# Designing a nanobody against a DUF2218 domain-containing protein

The target is a DUF2218 domain-containing protein: MGMISASNAVRTATGMIRRLKPGYRLELLSFKKDRSVTITRLGPGSLVVAEAGFEHHRWEVGEDEALRLLRDAIDREFPRSHQLRFSVRQDAGAE

The starting nanobody, numbered sequentially and not by an antibody scheme: QVQLQESGGGLVQPGGSLRLSCAASGFTLSNRNMRWYRQAPGEEREFVAFIDSGGDYINYADSVKGRFTISRDNGKNTLYLQMNSLKPEDTAVYFCVAGQKNRRASWGQGTQVTVSS

Structure prediction before any mutation:
């Protein structure tokens, strides 16, 4: 699990999502791990965006909408974070 | 009520085969992306296979490629997983999962597959 700058999180995650293999997920966590945003690729044009923290949301969407939801979720869940934890791993189907 | 019901699980020896079925009720699968996940005792759930609504794109976890085949029959509103050359590591509860654009996915209750001599 690595760390990324919160100010660059959208750009960095966008690049990672484009390379995300089917069956894998990108997970962003707050430093205390009490809030998360997760993106899972299931196939071309099929991604799951999940948010757990101040709000709880889960959507299956295409790539363009996934990036929009990601930006909104990062803003909601990490408004005061300077750094975020990140990982790329096989998807557990966490809903 | 909307439900997915898996069937076809059971006990099989290593090297054996099983065919899992997933019947949908209360909705149709024809415009849904479908997938299988599995969960072994004490483990997180693991992606197994994905098939898109048209059947044109199929993907498998590396651990099952060449041994498992996902398919769908939209006319019967049913998803399948053919499992060949089964190994003890394939022992798990297998879940059918139906995607829905901009909505939570629907999950079945699972069917147990046990591979043991």
């Amino acid at each position: 699990m690595g760390m990324i700058s919160a100010s660059n999180a959208v750009r960095t995650a966008t690049g990672m999502i484009r390379r995300l293999k089917p069956g894998y997920r990108l997970e962003l966590l707050s430093f205390k791990k009490d809030r998360s945003v997760t993106i899972t690729r299931l196939g071309p044009g099929s991604l799951v965006v999940a948010e757990a923290g101040f709000e709880h949301h889960r959507w299956e969407v295409g790539e363009d909408e996934a990036l929009r939801l990601l930006r909104d979720a990062i803003d909601r869940e990490f408004p005061r974070s300077h750094q975020l934890r990140f990982s790329v791993r096989q998807d557990a189907g966490a809903e | 009520q909307v439900q997915l019901q898996e069937s076809g699980g059971g006990l099989v020896q290593p090297g054996g085969s099983l065919r899992l079925s997933c019947a949908a009720s209360g909705f149709t699968l024809s415009n849904r992306n479908m997938r299988w996940y599995r969960q072994a005792p004490g483990e997180e759930r693991e992606f197994v296979a994905f098939i898109d609504s048209g059947g044109d794109y199929i993907n498998y976890a590396d651990s099952v490629k060449g041994r498992f085949t996902i398919s769908r029959d939209n006319g019967k509103n049913t998803l399948y997983l053919q499992m060949n050359s089964l190994k003890p590591e394939d022992t798990a509860v297998y879940f059918c999962v139906a995607g829905q654009k901009n909505r939570r996915a629907s999950w079945g209750q699972g069917t147990q597959v046990t591979v043991s001599s």

All structures and binding effects here are model predictions, so experiments might show something different.

## The binder's three loops

What happens with R35->I/G99->S, in the binder's CDR1 and CDR3? The design comes out behind the starting nanobody, our first reference, in the prediction. It trades a positive charge for a hydrophobic branch and stiffens the backbone at 99, but neither binder settles into a reliable pose, so contacts cannot say why.

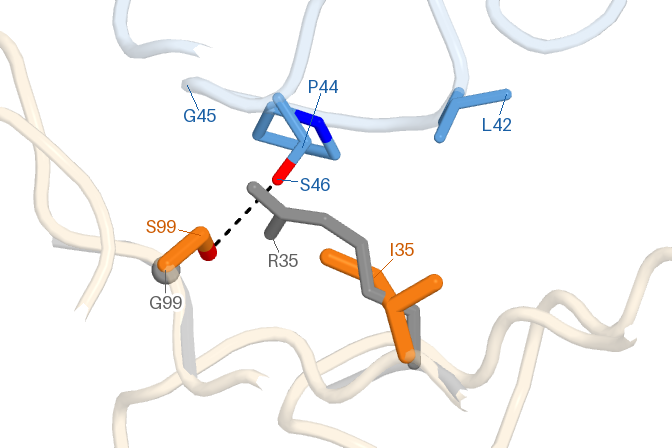
R35->I/G99->S near target L42, P44, G45 and S46, with the old binder overlaid on the new pose; old side chains are gray, new ones orange and target residues blue. These views use one predicted model apiece and draw its polar contacts as dashes; some don't hold up in repeat predictions, and the text doesn't count them.

Does R35->I differ when made alone? It too is predicted to bind more weakly. The pose remains uncertain, but the loss evidently does not require the substitution at 99.

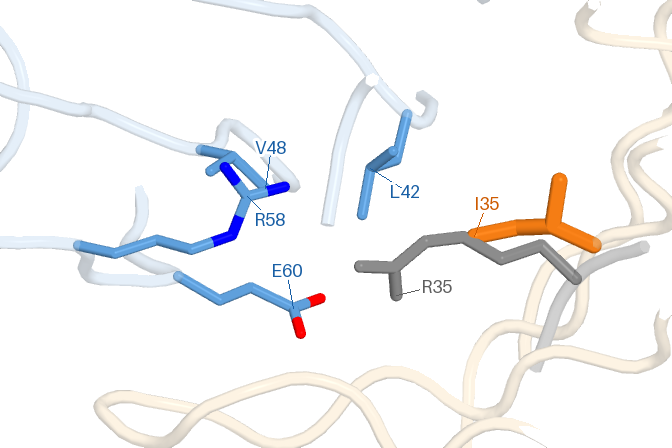
R35->I near target L42, V48, R58 and E60.

What about R35->L? This is predicted to impair binding as well. Leucine offers a different hydrophobic shape, again without a dependable pose.

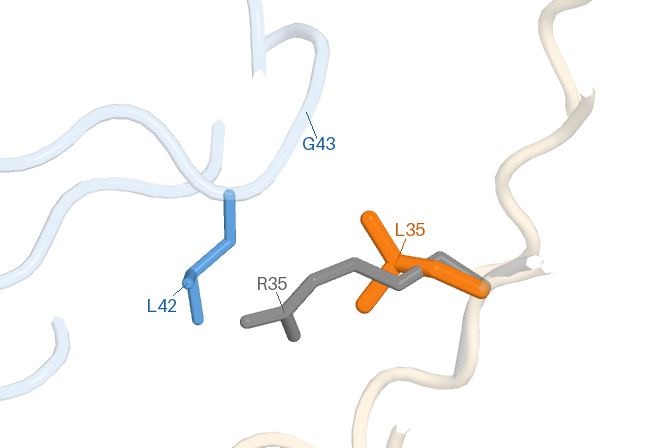
R35->L near target L42 and G43, with the old binder overlaid on the new pose.

How do larger rings in CDR2 and CDR3, N59->Y/A105->H, fare? They come out behind in the prediction. With no trustworthy placement before or after, neither substitution can be singled out.

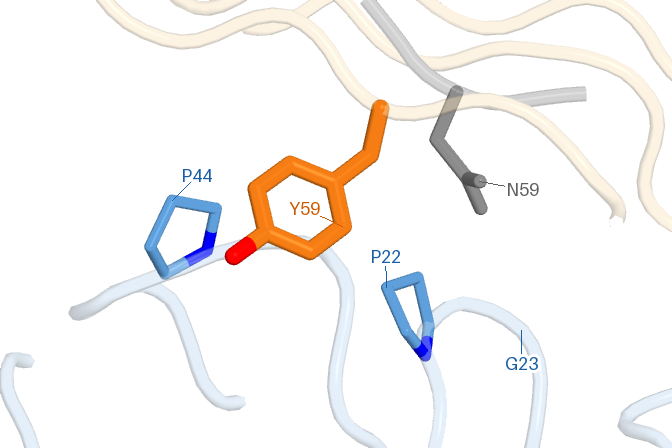
N59->Y near target P22, G23 and P44.

Can the polar R35->Q stand in for arginine? The design is predicted to bind more weakly, and its pose is unresolved. Isoleucine, leucine and glutamine are all shorter and uncharged, suggesting that arginine's reach or charge matters.

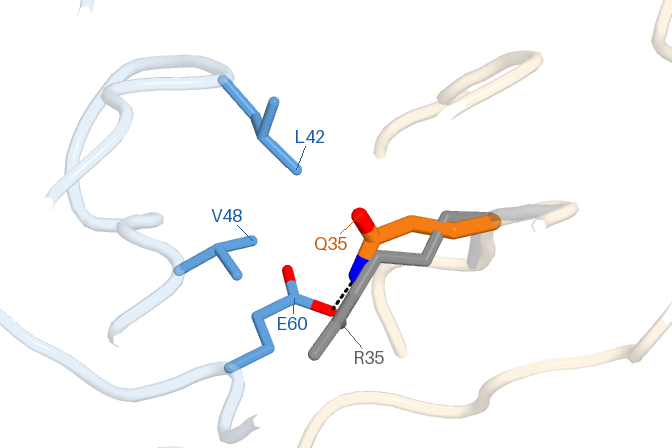
R35->Q near target L42, V48 and E60, with the old binder overlaid on the new pose.

## CDR2 and the target from L42 to S46

What does reversing a charge with D52->K do? It is predicted to improve binding, and this design becomes the reference. A credible pose now appears, with the lysine hydrogen bonding to the backbone of target P44. Lysine can donate a hydrogen bond to a backbone carbonyl, which a charged aspartate cannot, and that may help locate the loop.

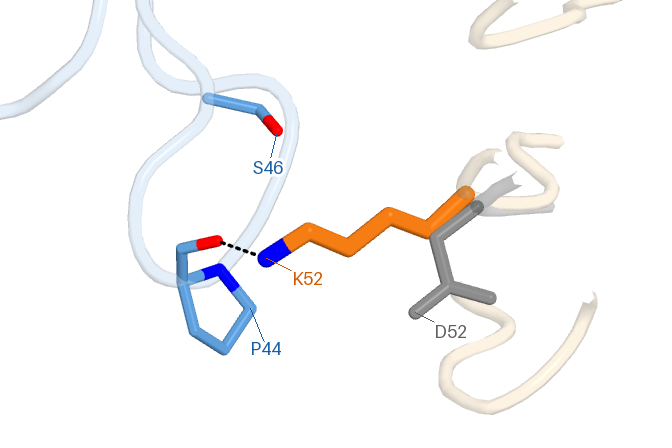
D52->K near target P44 and S46.

How does the nearby F50->H compare? It comes out behind in the prediction. Binder F50 rests against target L42, whereas the histidine design has no reliable pose. A smaller, more polar ring may cover that leucine less well in this version of the loop.

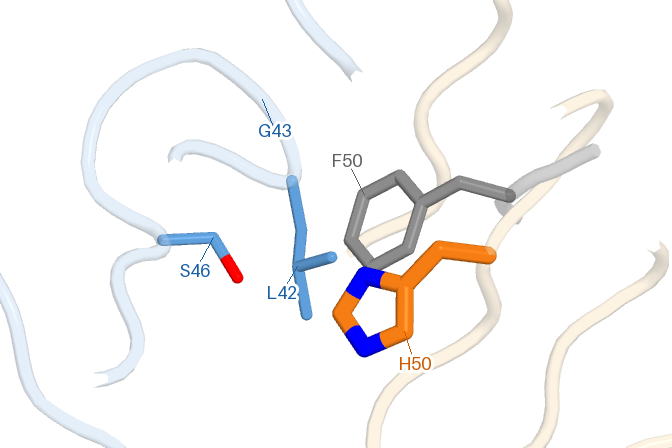
F50->H near target L42, G43 and S46.

What if it is part of T28->A/F50->H/N102->V? The design is predicted to bind much more weakly, and its placement becomes uncertain. In the reference, binder T28 in CDR1 makes no lasting contact, while N102 in CDR3 lies against target W59 and forms a backbone-to-backbone hydrogen bond with target E60. Valine could disturb that pairing, though its effect is not separated from the others.

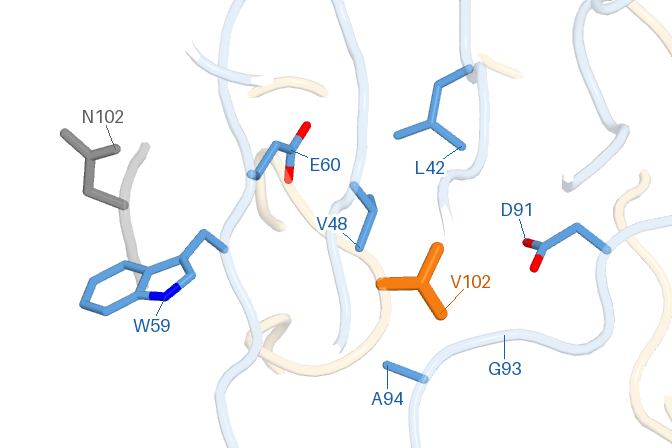
N102->V near target W59, E60 and their neighbors, with the variant overlaid on the earlier pose.

And how does F50->H/Y57->P behave? This pair is predicted to bind more tightly and becomes the reference. H50 sits against target L42 as phenylalanine did, while P57 only grazes target P44, where tyrosine pressed on G43 and P44.

The interface also shifts elsewhere. Binder F47 gains packing against target P22 and L42, and binder R35 approaches the like-charged target R58. Binder N33 loses its hydrogen bond to target S46, and binder E44 loses its salt bridge to target R25 and its contact with A92. Since F50->H alone comes out behind in the prediction, proline makes the difference in this pairing, perhaps by stiffening CDR2 or removing bulk so that the binder seats differently.

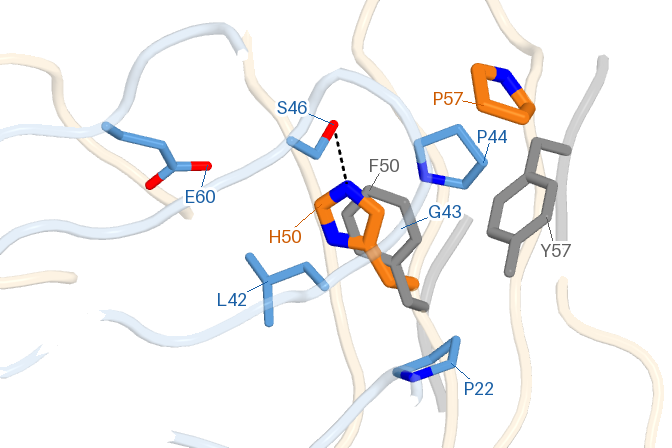
F50->H/Y57->P near target P22, L42, G43, P44, S46 and E60.

## CDR1, CDR3 and the target strand around E60

What follows from R35->K/G99->Y/R104->N? Binding is predicted to be greatly impaired, with no dependable pose. In the reference, binder R35 lies on target L42 and forms a salt bridge with E60. Binder G99 just brushes that glutamate, and R104 brushes target R58 and E95. Lysine keeps the charge but lacks arginine's broad hydrogen-bonding tip, and tyrosine may crowd the space at 99, so the cause remains open.

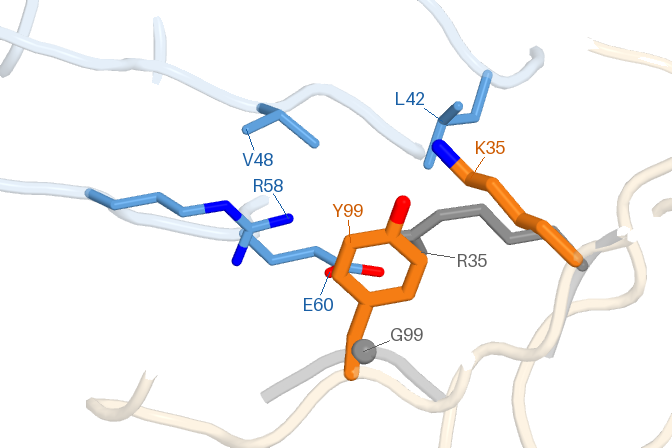
R35->K/G99->Y near target L42, V48, R58 and E60, with the variant overlaid on the earlier pose.

Is R35->H/G99->F/R103->G any different? It also comes out far behind in the prediction and cannot be placed reliably. Histidine is short and mostly neutral, a poor substitute in the salt bridge to target E60, and position 99 again receives a bulky ring. Binder R103 hydrogen bonds to target R58 through its backbone, which glycine might make too mobile.

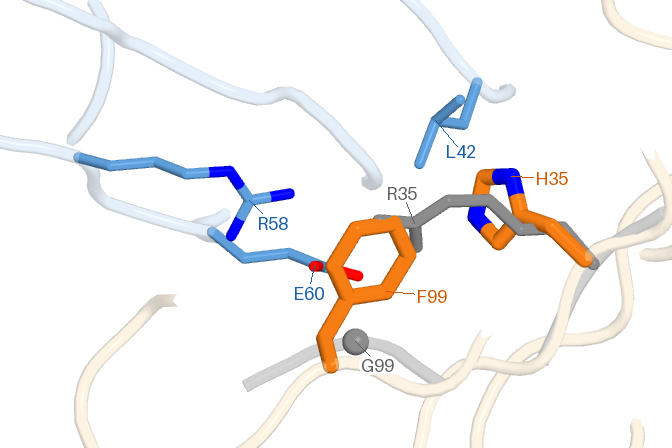
R35->H/G99->F near target L42, R58 and E60, with the variant overlaid on the earlier pose.

What does T28->A/N102->V do to this reference? The design is predicted to bind far more weakly, and the pose is no longer clear. Binder T28 has no persistent target contact, and N102 now only skims target R58 and W59. Such light contacts do not explain so large a drop.

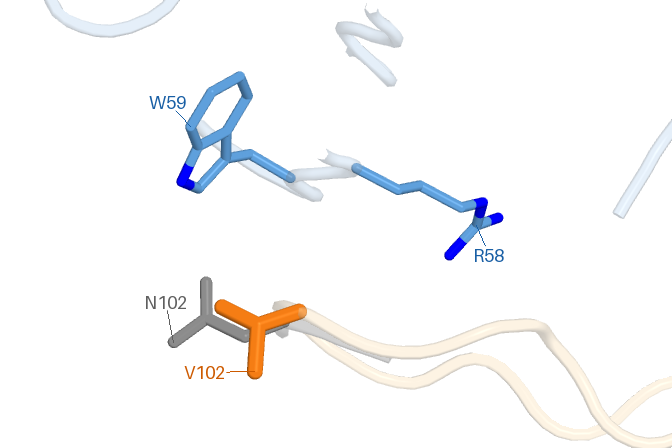
N102->V near target R58 and W59.

How about keeping both substitutions within CDR3, as N102->V/R104->P? Again the design comes out far behind in the prediction, without a settled pose. Both original residues only graze the target around R58. Valine and proline restrict the backbone, so an altered loop shape is one possible explanation.

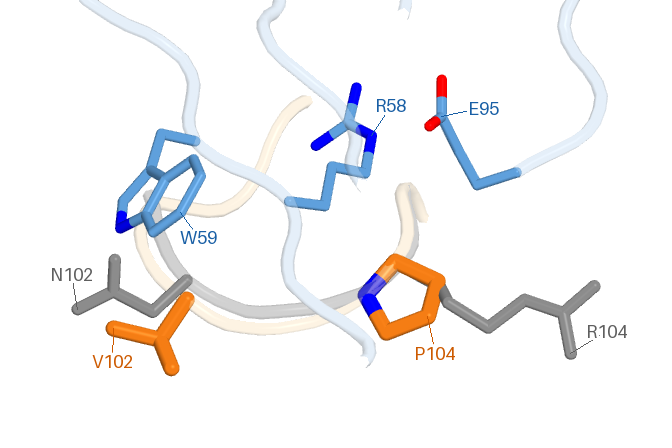
N102->V/R104->P near target R58, W59 and E95, with the variant overlaid on the earlier pose.

What comes of N33->Y/K101->N/R103->W? It is predicted to impair binding severely, leaving the pose in doubt. Binder N33 hydrogen bonds to target E60, K101 pairs backbone to backbone with that same residue, and the backbone of R103 bonds to target R58. New side chains could keep backbone bonds in principle, but two large rings and two lost charges may disrupt the arrangement.

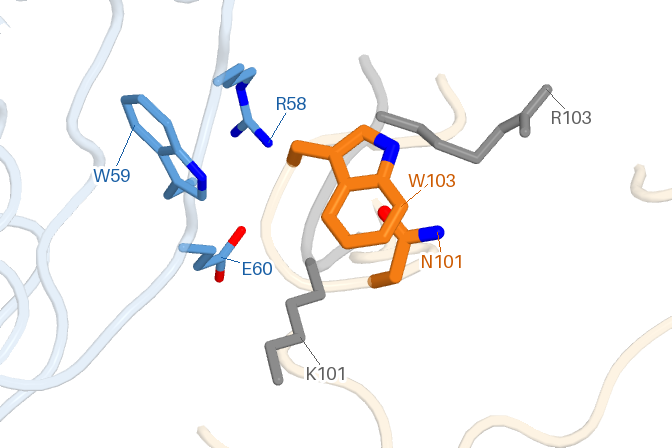
K101->N/R103->W near target R58, W59 and E60, with the variant overlaid on the earlier pose.

Where does M34->S/N102->V/R104->P land? It is predicted to bind much more tightly and becomes the reference. The contacts at these positions hardly change and do not explain the gain. V102 still skims target R58 and W59, P104 grazes R58 but no longer E95, and neither methionine nor serine at 34 steadily touches the target.

The same design without M34->S comes out far behind in the prediction, so serine is decisive in this combination, although it is never tried alone. Position 34 usually points into a nanobody's core, and a smaller residue there may let the neighboring loops settle differently.

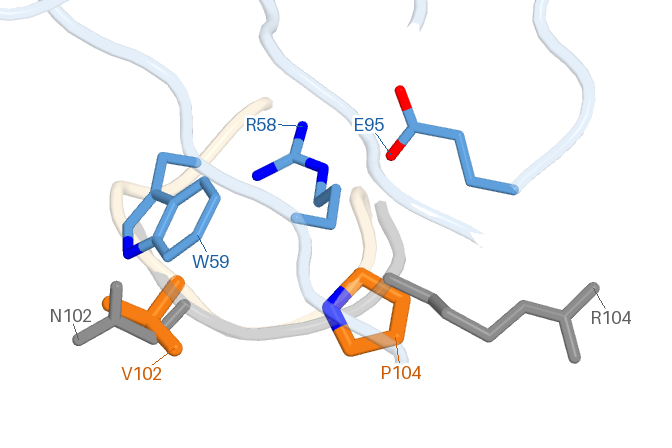
N102->V/R104->P near target R58, W59 and E95.

What about P57->T/K101->M/V102->N, spanning CDR2 and CDR3? The design comes out far behind in the prediction and has no reliable pose. In the reference, binder P57 rests on target P44, and K101 adds a salt bridge with target E65 to its backbone bond with E60. Methionine cannot form that bridge, and threonine lacks proline's rigidity. Either could contribute, as could restoring asparagine at the lightly contacting position 102.

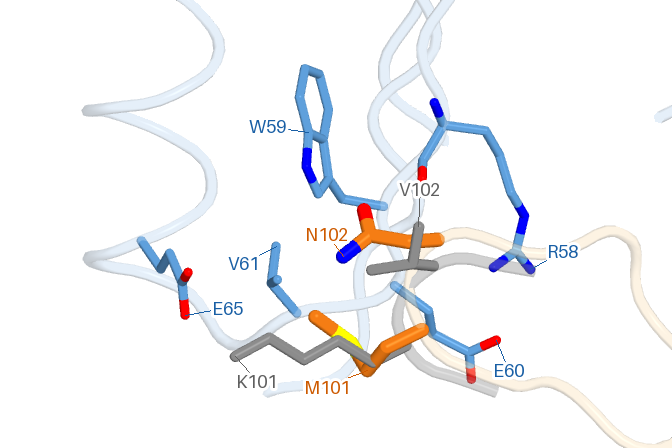
K101->M/V102->N near target R58, W59, E60, V61 and E65, with the variant overlaid on the earlier pose.

How does N59->Y/Q100->R/K101->F compare? It is predicted to bind far more weakly, with its placement unresolved. Binder N59 fits against target P22 and G43, where tyrosine may be too large. The backbone of binder Q100 bonds to target R58, so arginine could bring like charges together. Phenylalanine at 101 also forfeits the salt bridge to target E65.

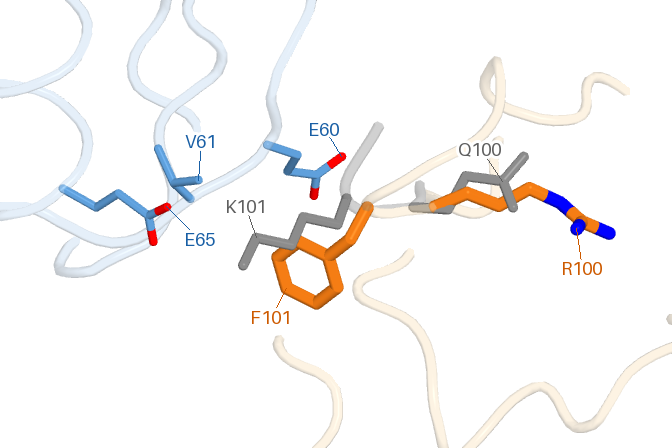
Q100->R/K101->F near target E60, V61 and E65, with the variant overlaid on the earlier pose.

What is the effect of R35->M/R103->K/A105->L? The prediction puts it far behind, with no convincing pose. Methionine might still cover target L42 and would avoid repelling R58, but it cannot form a salt bridge with E60. Lysine keeps the charge at 103, whose backbone bonds to target R58, while leucine adds bulk where A105 just grazes that residue. The loss fits a need for R35 without isolating it.

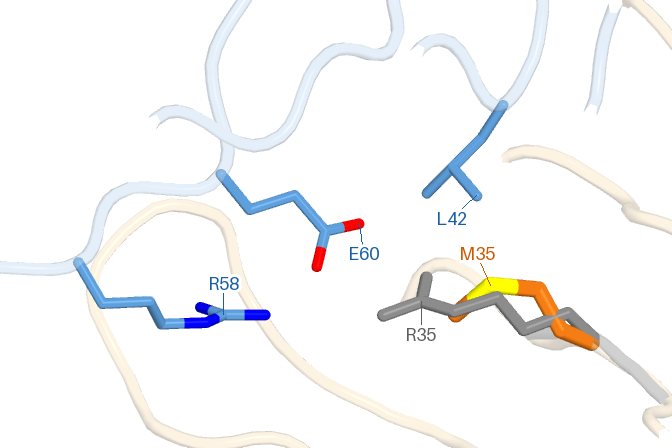
R35->M near target L42, R58 and E60, with the variant overlaid on the earlier pose.

## The whole interface

The best design carries M34->S/F50->H/D52->K/Y57->P/N102->V/R104->P. It comes out far ahead of the start in the prediction and has a confidently modelled interface.

Its sequence is: QVQLQESGGGLVQPGGSLRLSCAASGFTLSNRNSRWYRQAPGEEREFVAHIKSGGDPINYADSVKGRFTISRDNGKNTLYLQMNSLKPEDTAVYFCVAGQKVRPASWGQGTQVTVSS

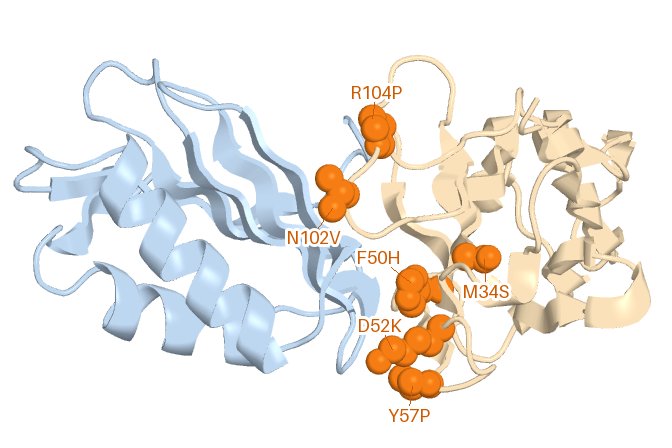
The final complex, with the target pale blue, the binder pale orange and side chains that differ from the start as orange spheres.

Along the target strand from R58 to E60, the predictions favor polar partners and backbone hydrogen bonds. Binder R35 forms a salt bridge with target E60 while covering L42, and binder N33 hydrogen bonds to the same glutamate. In CDR3, K101 pairs with the backbone of target E60 and extends its positive charge to E65, while the backbones of Q100 and R103 engage target R58.

Around target L42 to S46, they favor compact packing with hydrogen-bonding groups. Binder H50 lies against target L42 and bonds to S46, K52 now bonds to the backbone of target G45, P57 rests on target P44, and N59 fits against target P22 and G43.

The binder's framework completes the site, though no design tests these residues. Aromatic F47 covers target P22, G23 and L42, while Y37, R45 and W107 meet the target loop from D91 to G93. Acidic E44 and D62 form salt bridges with target R89 and K21, respectively.

The predictions argue against replacing binder R35 and, from combined substitutions only, against removing the charge of K101 or placing large rings at 33, 59, 99 or 103. They also favor keeping combinations intact: H50 comes out ahead only alongside P57, and V102 with P104 only alongside S34.